The target was peptide methionine sulfoxide reductase MsrB.

Target sequence: MAVQKITRTEEEWRRLLTPEQYRILREHGTEPAFTGAYWNHKEPGIYRCAGCGLPLFSSEAKYDSGTGWPSFYAPIDPTHVETSDDYSLGMHRIEVHCAACGGHLGHVFPDGPPPTGLRYCINSAALVFEPADQAP

Starting minibinder sequence: DEDYYDEEDIEYFEEFDELFNSPRSQYDPAEYRKLKRIFRKRYSKDKIRKLARYYLRKARKAKNKSEKRFFTRAYRVLRKFLR

Co-folded model of the target and the binder:
Amino acid sequence: MAVQKITRTEEEWRRLLTPEQYRILREHGTEPAFTGAYWNHKEPGIYRCAGCGLPLFSSEAKYDSGTGWPSFYAPIDPTHVETSDDYSLGMHRIEVHCAACGGHLGHVFPDGPPPTGLRYCINSAALVFEPADQAP
Amino acid sequence: DEDYYDEEDIEYFEEFDELFNSPRSQYDPAEYRKLKRIFRKRYSKDKIRKLARYYLRKARKAKNKSEKRFFTRAYRVLRKFLR
């Protein structure tokens, strides 16, 4: 397991992140549907963590879920994301966060397409896109 | 016409709406009732009516089919919570 943890104070995160990125990554917020940069983004490339730059999702796993948030059926590397149980709405959901910095990304649901059957429903503000000319 | 709503209320409802409408044969009526009860405990009927008007306007102004479908469904969910 090769992902190195990154630890910063919340004050450091506030200086490094925009207010929206901080609210999403550090305060577990959710952007309003259809307002983020990537819900209908279709260019090939890699989506990196906005907090630490770790590659999280590939455009090859991105699909149109009919929702207002970017959706992926798999992370680029399963070791690059971690999950936790989330009961914050009174119902069980599976929260997804960056394995390196712990930044909140969104949730994963078992209603996605092949090959995984999974839907990673991710906040655009948690991601920074890197076009394919810089991706593998 | 400027029924601008608190971003925190929009965030909460849209997370709730996603959970409420996730396409699941395993999503049973007891879970539906639990979710409805949780939401109605948090928000008065007046606030629910304001949110419903907000989503009705978003649906009418929607720029594409995905937005229109989402906002129309959101409106319908909120109307169900008023009963």

Every structure described here, and every gain, loss or lack of change in binding, was computed rather than measured.

## Round 1: Asp17 and Gln26

The binder's aspartate 17, in helix 1, was mutated to glutamate, and glutamine 26, in the following loop, to phenylalanine. Neither had touched the target consistently. The mutant's predicted binding was preserved, and the starting design remained the parent sequence.

The longer Glu17 reached the target's Trp69 and hydrogen-bonded to its Ala33 backbone, while Phe26 found no partner. The pose shifted and binder Glu11 lost contacts, possibly cancelling any gain.

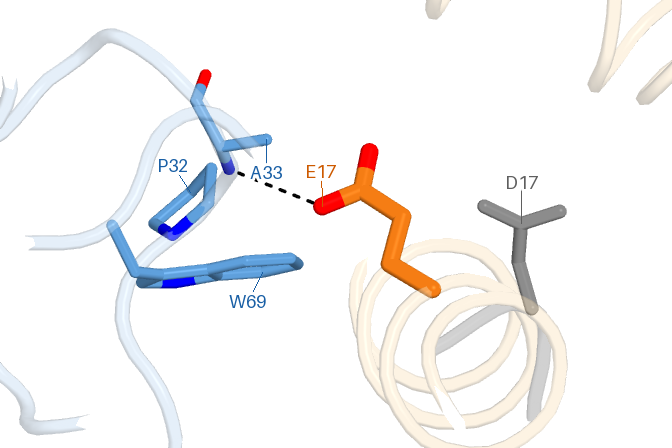
Aspartate 17 (gray) to glutamate (orange) near target Pro32, Ala33 and Trp69 (blue), with the old binder laid onto the new pose. These views use one predicted model apiece and draw its polar contacts as dashes; some don't hold up in repeat predictions, and the text doesn't count them.

## Round 2: Glu67 and Phe70

In binder helix 4, glutamate 67 was changed to valine and phenylalanine 70 to tryptophan. Both had rested on target Phe34, and Phe70 also on Ala33 and Trp69. The prediction for this pair: a worse binder.

Val67 added target Trp39, Trp70 exchanged Ala33 for Thr67, and the binder shifted. The larger ring may have fitted this aromatic patch less well, though the valine could also have been responsible.

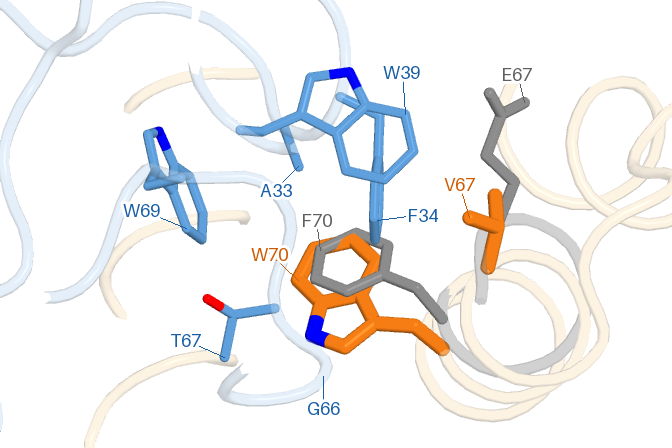
Phenylalanine 70 to tryptophan and glutamate 67 to valine, with target Phe34, Trp39, Thr67 and Trp69.

## Round 3: Glu11 and Phe71

The binder mutations were glutamate 11 to aspartate and phenylalanine 71 to tryptophan. Glu11 had formed a salt bridge with target Arg23 and contacted Gly29 and Thr30; Phe71 had touched Phe34. Given these changes, the variant was expected to fall short of the parent sequence in binding.

The shorter Asp11 lost its hold, while Trp71 added target Ala33. Binder Glu14 and Glu18 also lost contacts, so the cost may have been spread along helix 1.

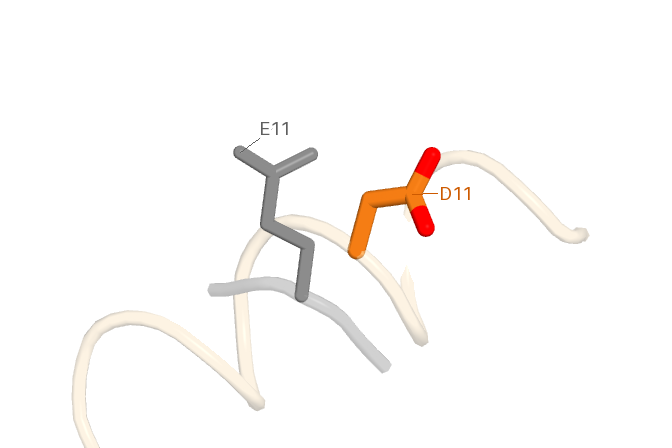
Glutamate 11 to aspartate, with the old binder laid onto the new pose and no target residue near enough to draw.

## Round 4: Glu15 and Glu18

In binder helix 1, glutamate 15 went to histidine and glutamate 18 to leucine. Glu15 had engaged target Thr30 and Arg93, and Glu18 had met Trp69, Phe109 and Arg119. With both mutations, the model expected diminished binding.

The binder adopted a different pose, with His15 disengaged and Leu18 against target Leu89. Removing both salt bridges to the arginines probably undermined the original placement.

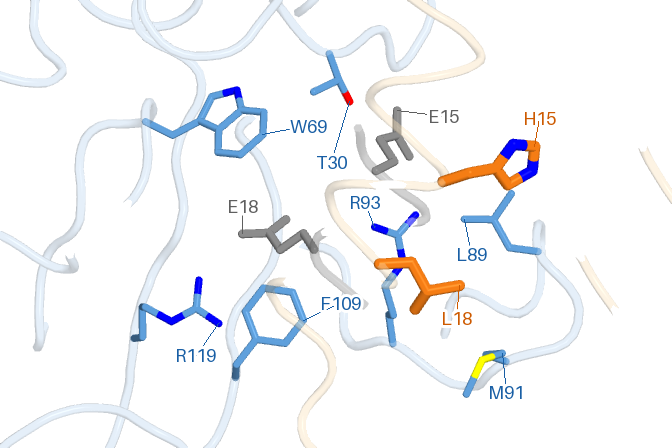
Glutamate 18 to leucine and glutamate 15 to histidine, with target Thr30, Leu89, Arg93 and Arg119.

## Round 5: Glu18 and Arg24

Binder glutamate 18, the partner of target Trp69, Phe109 and Arg119, was mutated to serine, and arginine 24, a loop residue without lasting contacts, to proline. Model output for the pair: impaired binding to the target.

In a shifted pose, Ser18 made only a backbone hydrogen bond to target Arg93, and Pro24 made no contact. Either the lost salt bridge or a stiffened loop could have accounted for the decline.

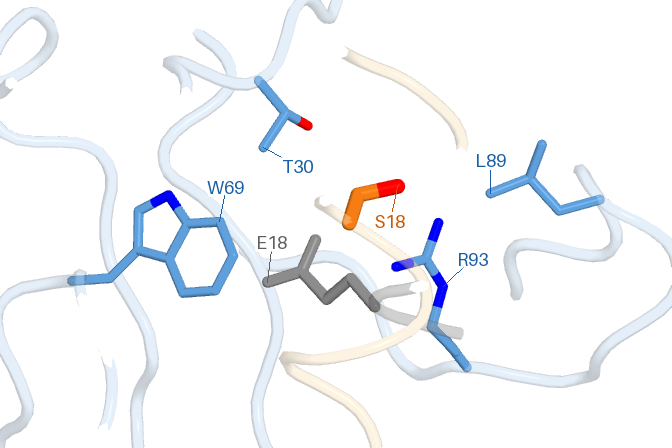
Glutamate 18 to serine near target Thr30, Trp69, Leu89 and Arg93, with the old binder laid onto the new pose.

## Round 6: Asn21 and Ser25

In the binder's loop, asparagine 21 was changed to glutamine and serine 25 to proline. Neither had held a steady contact. The mutant's predicted binding was enhanced, and it became the parent sequence.

One methylene longer, Gln21 lay against target Trp69, Phe109 and Cys121, and its backbone hydrogen-bonded to Arg119. The pose shifted, bringing binder Glu14 onto target Pro32 and binder Asp17 onto Ala33, while Glu11 gave up its salt bridge. The glutamine's reach was a likely cause, although Pro25, which stayed off the target, may have helped by restraining the loop.

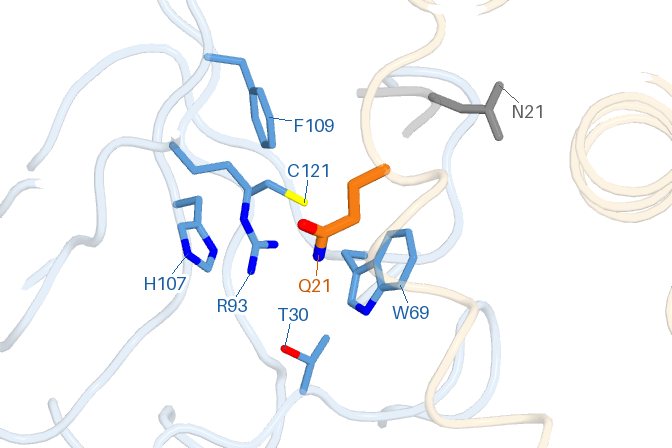
Asparagine 21 to glutamine near target Trp69, Phe109 and Cys121, with the old binder laid onto the new pose.

## Round 7: Asp17 and Phe70

Binder aspartate 17 went to tyrosine, and phenylalanine 70 to tyrosine. Both had touched target Ala33 and Trp69, with Asp17 hydrogen-bonding to the Ala33 backbone and Phe70 also meeting Phe34. The variant was expected to fall far short of the parent sequence in binding.

Tyr17 lost the aspartate's contacts, Tyr70 added target Thr67, and the pose shifted, restoring binder Glu11's earlier interactions. Both the missing hydrogen bond and the new hydroxyl on the aromatic patch may have hurt.

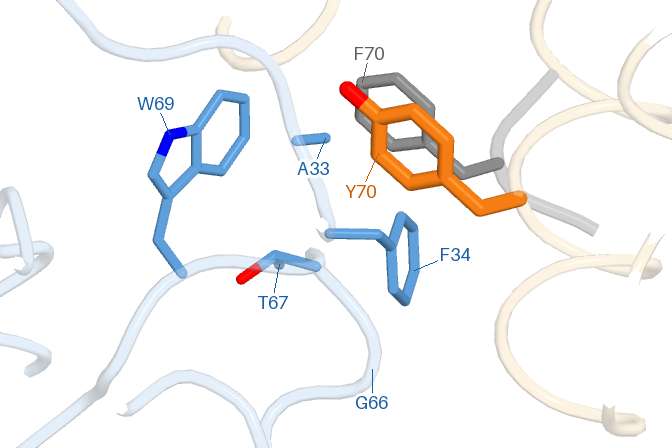
Phenylalanine 70 to tyrosine, with target Ala33, Phe34, Thr67 and Trp69.

## Round 8: Leu19 and Glu67

The binder mutations were leucine 19 to tryptophan and glutamate 67 to tryptophan. Leu19, in helix 1, had sat against target Leu89 and Met91, and Glu67 against Phe34. Given these changes, the model expected greatly diminished binding.

The binder could not be placed reliably, leaving no contacts to interpret. Crowding by either large indole ring was one possibility.

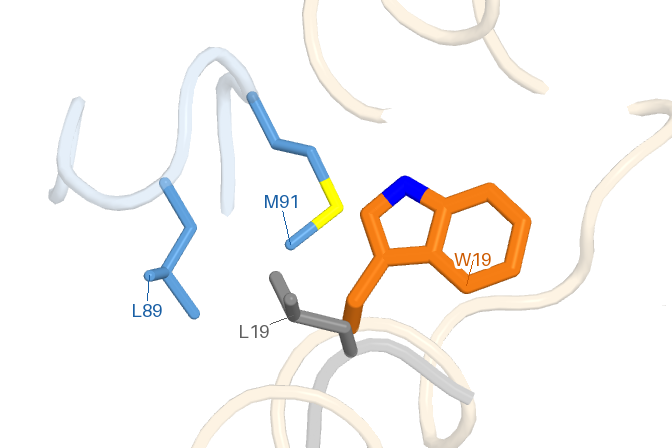
Leucine 19 to tryptophan, with target Leu89 and Met91.

## Round 9: Asp17 and Ser22

Binder aspartate 17 was changed to asparagine and serine 22 to aspartate. Asp17 had engaged target Ala33 and Trp69, while Ser22, in the loop, had touched Phe109. The computed result: a worse binder.

Asn17 contacted target Pro32 and Trp69 but lacked the hydrogen bond to Ala33, perhaps because an amide is a weaker acceptor than a carboxylate. Asp22 put a charge beside the target's nonpolar Met91 and Phe109, another possible cost.

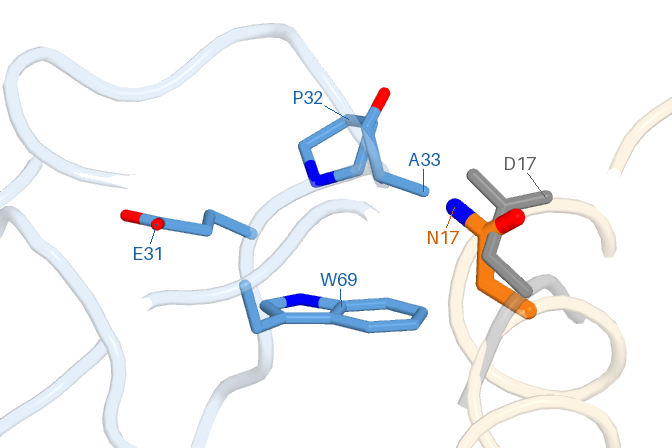
Aspartate 17 to asparagine, with target Pro32, Ala33 and Trp69.

## Round 10: Gln21 and Ser22

In the binder's loop, glutamine 21 went to lysine and serine 22 to glycine. Gln21 had contacted target Trp69, Phe109, Arg119 and Cys121, and Ser22 had shared Phe109. Model output for these mutations: severely impaired binding.

Lys21 kept the same partners and Gly22 only grazed target Phe109 and Arg119, so contacts alone did not explain so large a drop. A positive charge near the target's arginines, or a more flexible loop, might have done so.

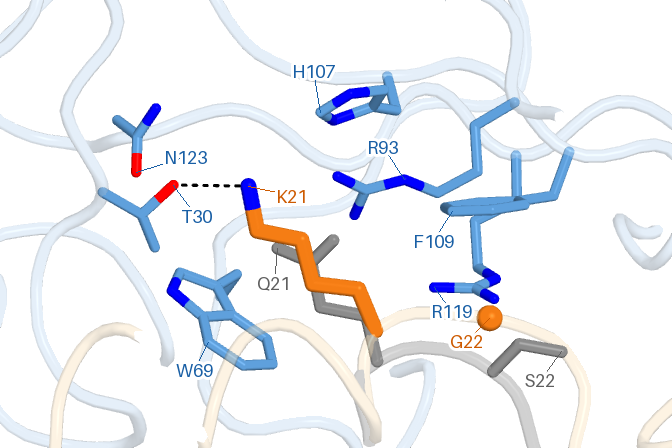
Glutamine 21 to lysine and serine 22 to glycine, with target Trp69, Arg93, Phe109 and Arg119.

## Round 11: Glu18 and Ser66

Binder glutamate 18 was mutated to tyrosine and serine 66, in helix 4, to glutamine. In this parent sequence, Glu18 had hydrogen-bonded to target Thr30, touched Leu89 and formed a salt bridge with Arg93; Ser66 had met Phe34 and Gly66. The mutant's predicted binding was sharply diminished.

Tyr18 lay against target Arg93 and Phe109, and Gln66 hydrogen-bonded to Asp64. The pose shifted and binder Gln21 lost its bond to target Arg119, suggesting that the bulkier side chains displaced useful interactions.

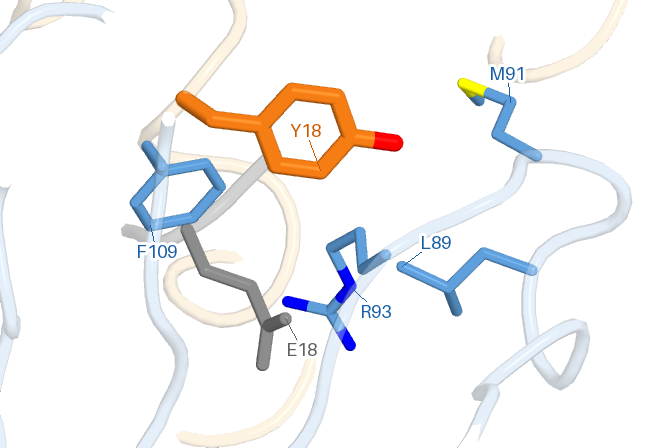
Glutamate 18 to tyrosine near target Leu89, Met91, Arg93 and Phe109, with the old binder laid onto the new pose.

## Round 12: Glu18 and Ile38

Binder glutamate 18 was changed to serine and isoleucine 38, in helix 2, to tryptophan. Glu18 had engaged target Thr30, Leu89 and Arg93, and Ile38 had covered Leu89, Gly90 and Met91. Given both mutations, the variant was expected to roughly equal the parent sequence in binding, and was not kept.

Ser18 retained only target Thr30, while Trp38 kept Leu89 and Gly90. The salt bridge seemed dispensable in this pose, unless the tryptophan compensated for it.

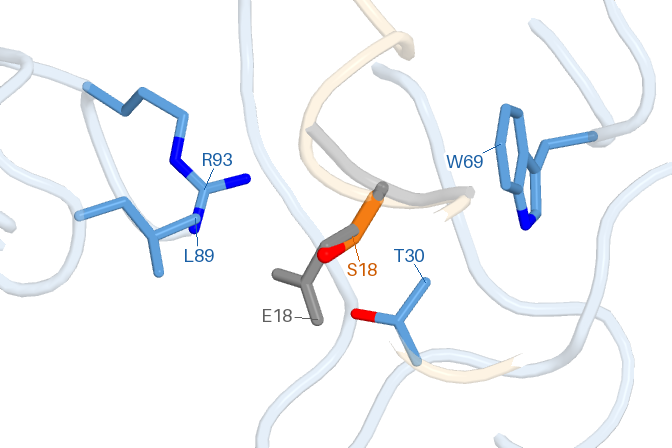
Glutamate 18 to serine, with target Thr30, Trp69, Leu89 and Arg93.

## Round 13: Glu14 and Asn64

The binder mutations were glutamate 14 to arginine, in helix 1, and asparagine 64 to threonine, in a loop. Glu14 had rested on target Pro32, and Asn64 had brushed Trp39. With these changes, the model expected diminished binding.

Arg14 kept Pro32 but came up against target Arg23, and Thr64 had no lasting contact. Repulsion between the two arginines was a plausible cause.

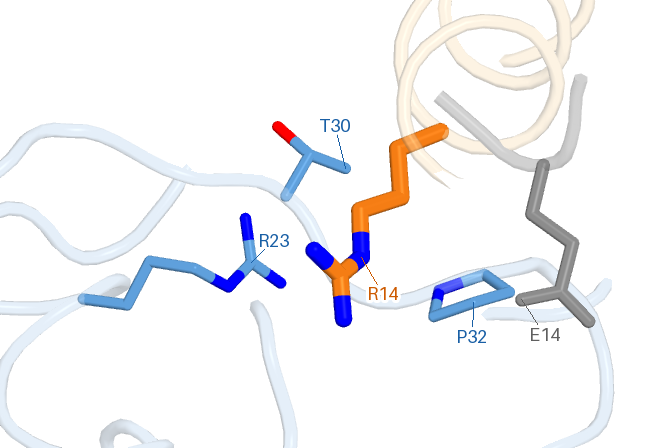
Glutamate 14 to arginine, with target Arg23, Thr30 and Pro32.

## Round 14: Ser22 and Ile38

Binder serine 22 went to glutamate and isoleucine 38 to leucine. Ser22 had touched target Phe109, and Ile38 the loop from Leu89 to Met91. The prediction: essentially no change in binding, so the parent sequence stood.

Glu22 kept Phe109 but approached the like-charged target Asp111, and Leu38 only skimmed Gly90. These apparently poorer contacts did not explain the neutral result.

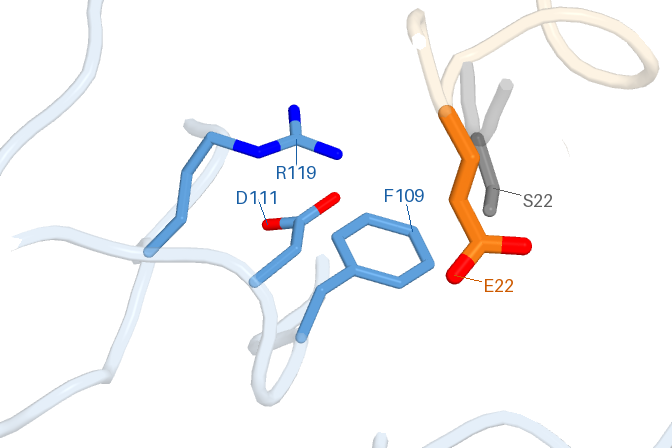
Serine 22 to glutamate, with target Phe109, Asp111 and Arg119.

## Round 15: Gln21 and Phe71

Binder glutamine 21 was mutated to phenylalanine and phenylalanine 71 to serine. Gln21 had engaged target Trp69, Phe109, Arg119 and Cys121, and Phe71 had leaned on Phe34. Model output for the pair: greatly impaired binding to the target.

No dependable pose emerged. A rigid ring may not have fitted the glutamine's site, and serine would have offered Phe34 little nonpolar surface, but the effects could not be separated.

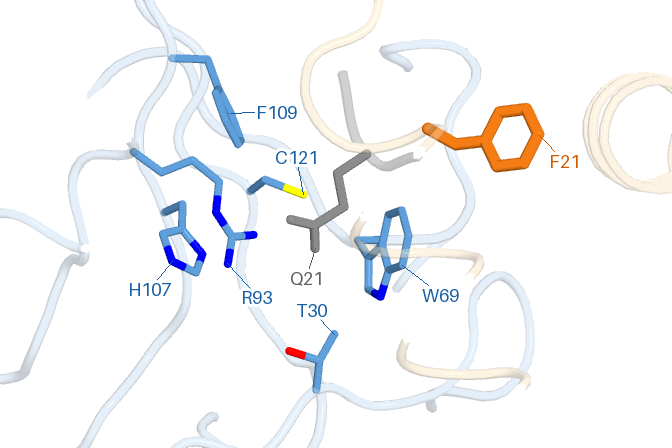
Glutamine 21 to phenylalanine, with target Trp69, Arg93, Phe109 and Cys121.

## Round 16: Glu14 and Ile38

Binder glutamate 14 was changed to methionine, and isoleucine 38 to methionine. The first had touched target Pro32, the second Leu89, Gly90 and Met91. The mutant's predicted binding was preserved, and the parent sequence was retained.

Met14 still lay on Pro32, while Met38 made only glancing contact with Leu89. Position 14 apparently did not require a negative charge.

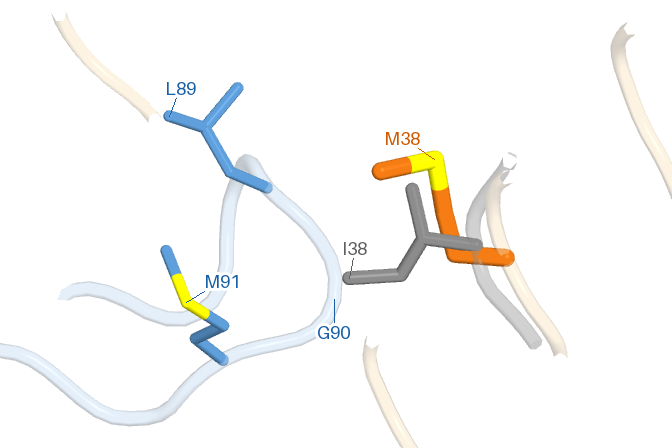
Isoleucine 38 to methionine, with target Leu89, Gly90 and Met91.

## Round 17: Leu19 and Ile38

Binder leucine 19 went to methionine and isoleucine 38 to valine. Both had contacted target Leu89 and Met91, and Ile38 also Gly90. Given these mutations, the variant was expected to surpass the parent sequence in binding, and replaced it.

Met19 kept both partners, and the smaller Val38 kept Leu89 and Gly90. No new contact explained the gain. A flexible methionine and a compact valine may together have fitted this target loop more comfortably.

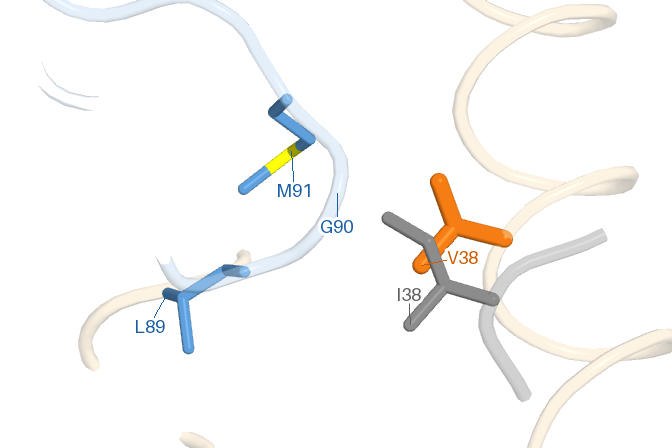
Isoleucine 38 to valine, with target Leu89, Gly90 and Met91.

## Round 18: Ser22 and Lys34

The binder mutations were serine 22 to leucine and lysine 34 to arginine. Ser22 had touched target Phe109, while Lys34, in helix 2, had no steady partner. With both changes, the model expected much diminished binding.

Leu22 extended to target Met91 and Arg93 while keeping Phe109, binder Pro23 gained contacts, and Arg34 stayed free. Despite the added contacts, a branched nonpolar side chain may have been unwelcome beside the charged Arg93.

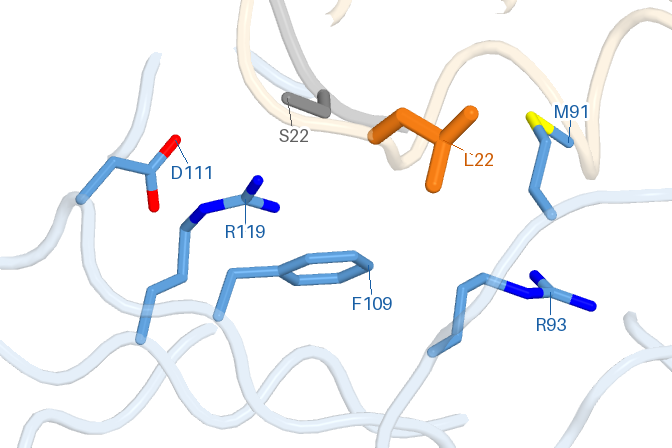
Serine 22 to leucine, with target Met91, Arg93, Phe109 and Asp111.

## Round 19: Ser22 and Phe70

Binder serine 22 was changed to leucine and phenylalanine 70 to tyrosine. Ser22 had rested on target Phe109, and Phe70 on Ala33, Phe34 and Trp69. The computed result: a far worse binder.

Leu22 left Phe109 for target Met91 and Arg93, and binder Gln21 lost a hydrogen bond to that arginine. Tyr70 kept the phenylalanine's partners. Each mutation had appeared in another large predicted loss, casting suspicion on both, though neither was tested alone.

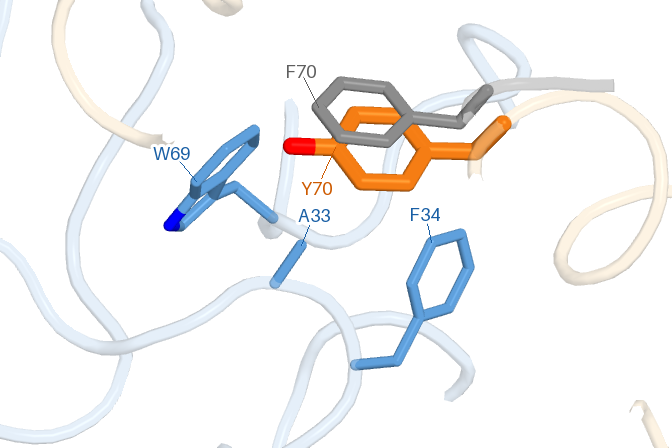
Phenylalanine 70 to tyrosine, with target Ala33, Phe34 and Trp69.

## The resulting design

The best design came from round 17 and was predicted to bind far better than the start. It carried leucine 19 to methionine, asparagine 21 to glutamine, serine 25 to proline and isoleucine 38 to valine.

Final sequence: DEDYYDEEDIEYFEEFDEMFQSPRPQYDPAEYRKLKRVFRKRYSKDKIRKLARYYLRKARKAKNKSEKRFFTRAYRVLRKFLR

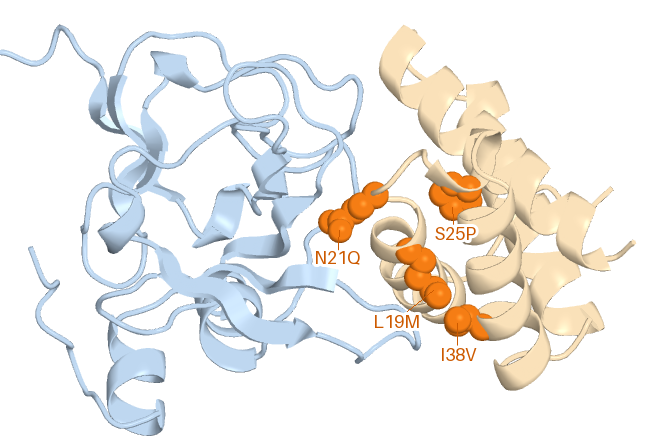
The final complex, with the target pale blue, the binder pale orange and side chains that differ from the start as orange spheres.

Because mutations came in pairs, preferences at single positions remained inferences. At the centre of the interface, the predictions favored glutamine at binder position 21, neutral and long enough to meet target Trp69, Phe109 and Cys121 while hydrogen-bonding to Arg93. They also favored an acidic residue at position 17 for the target's Ala33 backbone. Binder Glu18 engaged target Thr30 and Arg93, although serine was tolerated there in one pairing.

On either side, the predictions favored nonpolar packing. Binder Met19, Leu35 and Val38 covered the target loop from Leu89 to Met91, with position 38 accepting several hydrophobic side chains. Binder Phe70 and Phe71 covered target Phe34, with Phe70 extending to Ala33 and Trp69.

The predictions argued against binders carrying arginine at 14, tyrosine at 17 or 18, tryptophan at 19, lysine or phenylalanine at 21, leucine or glycine at 22, or the tested replacements for the phenylalanines at 70 and 71.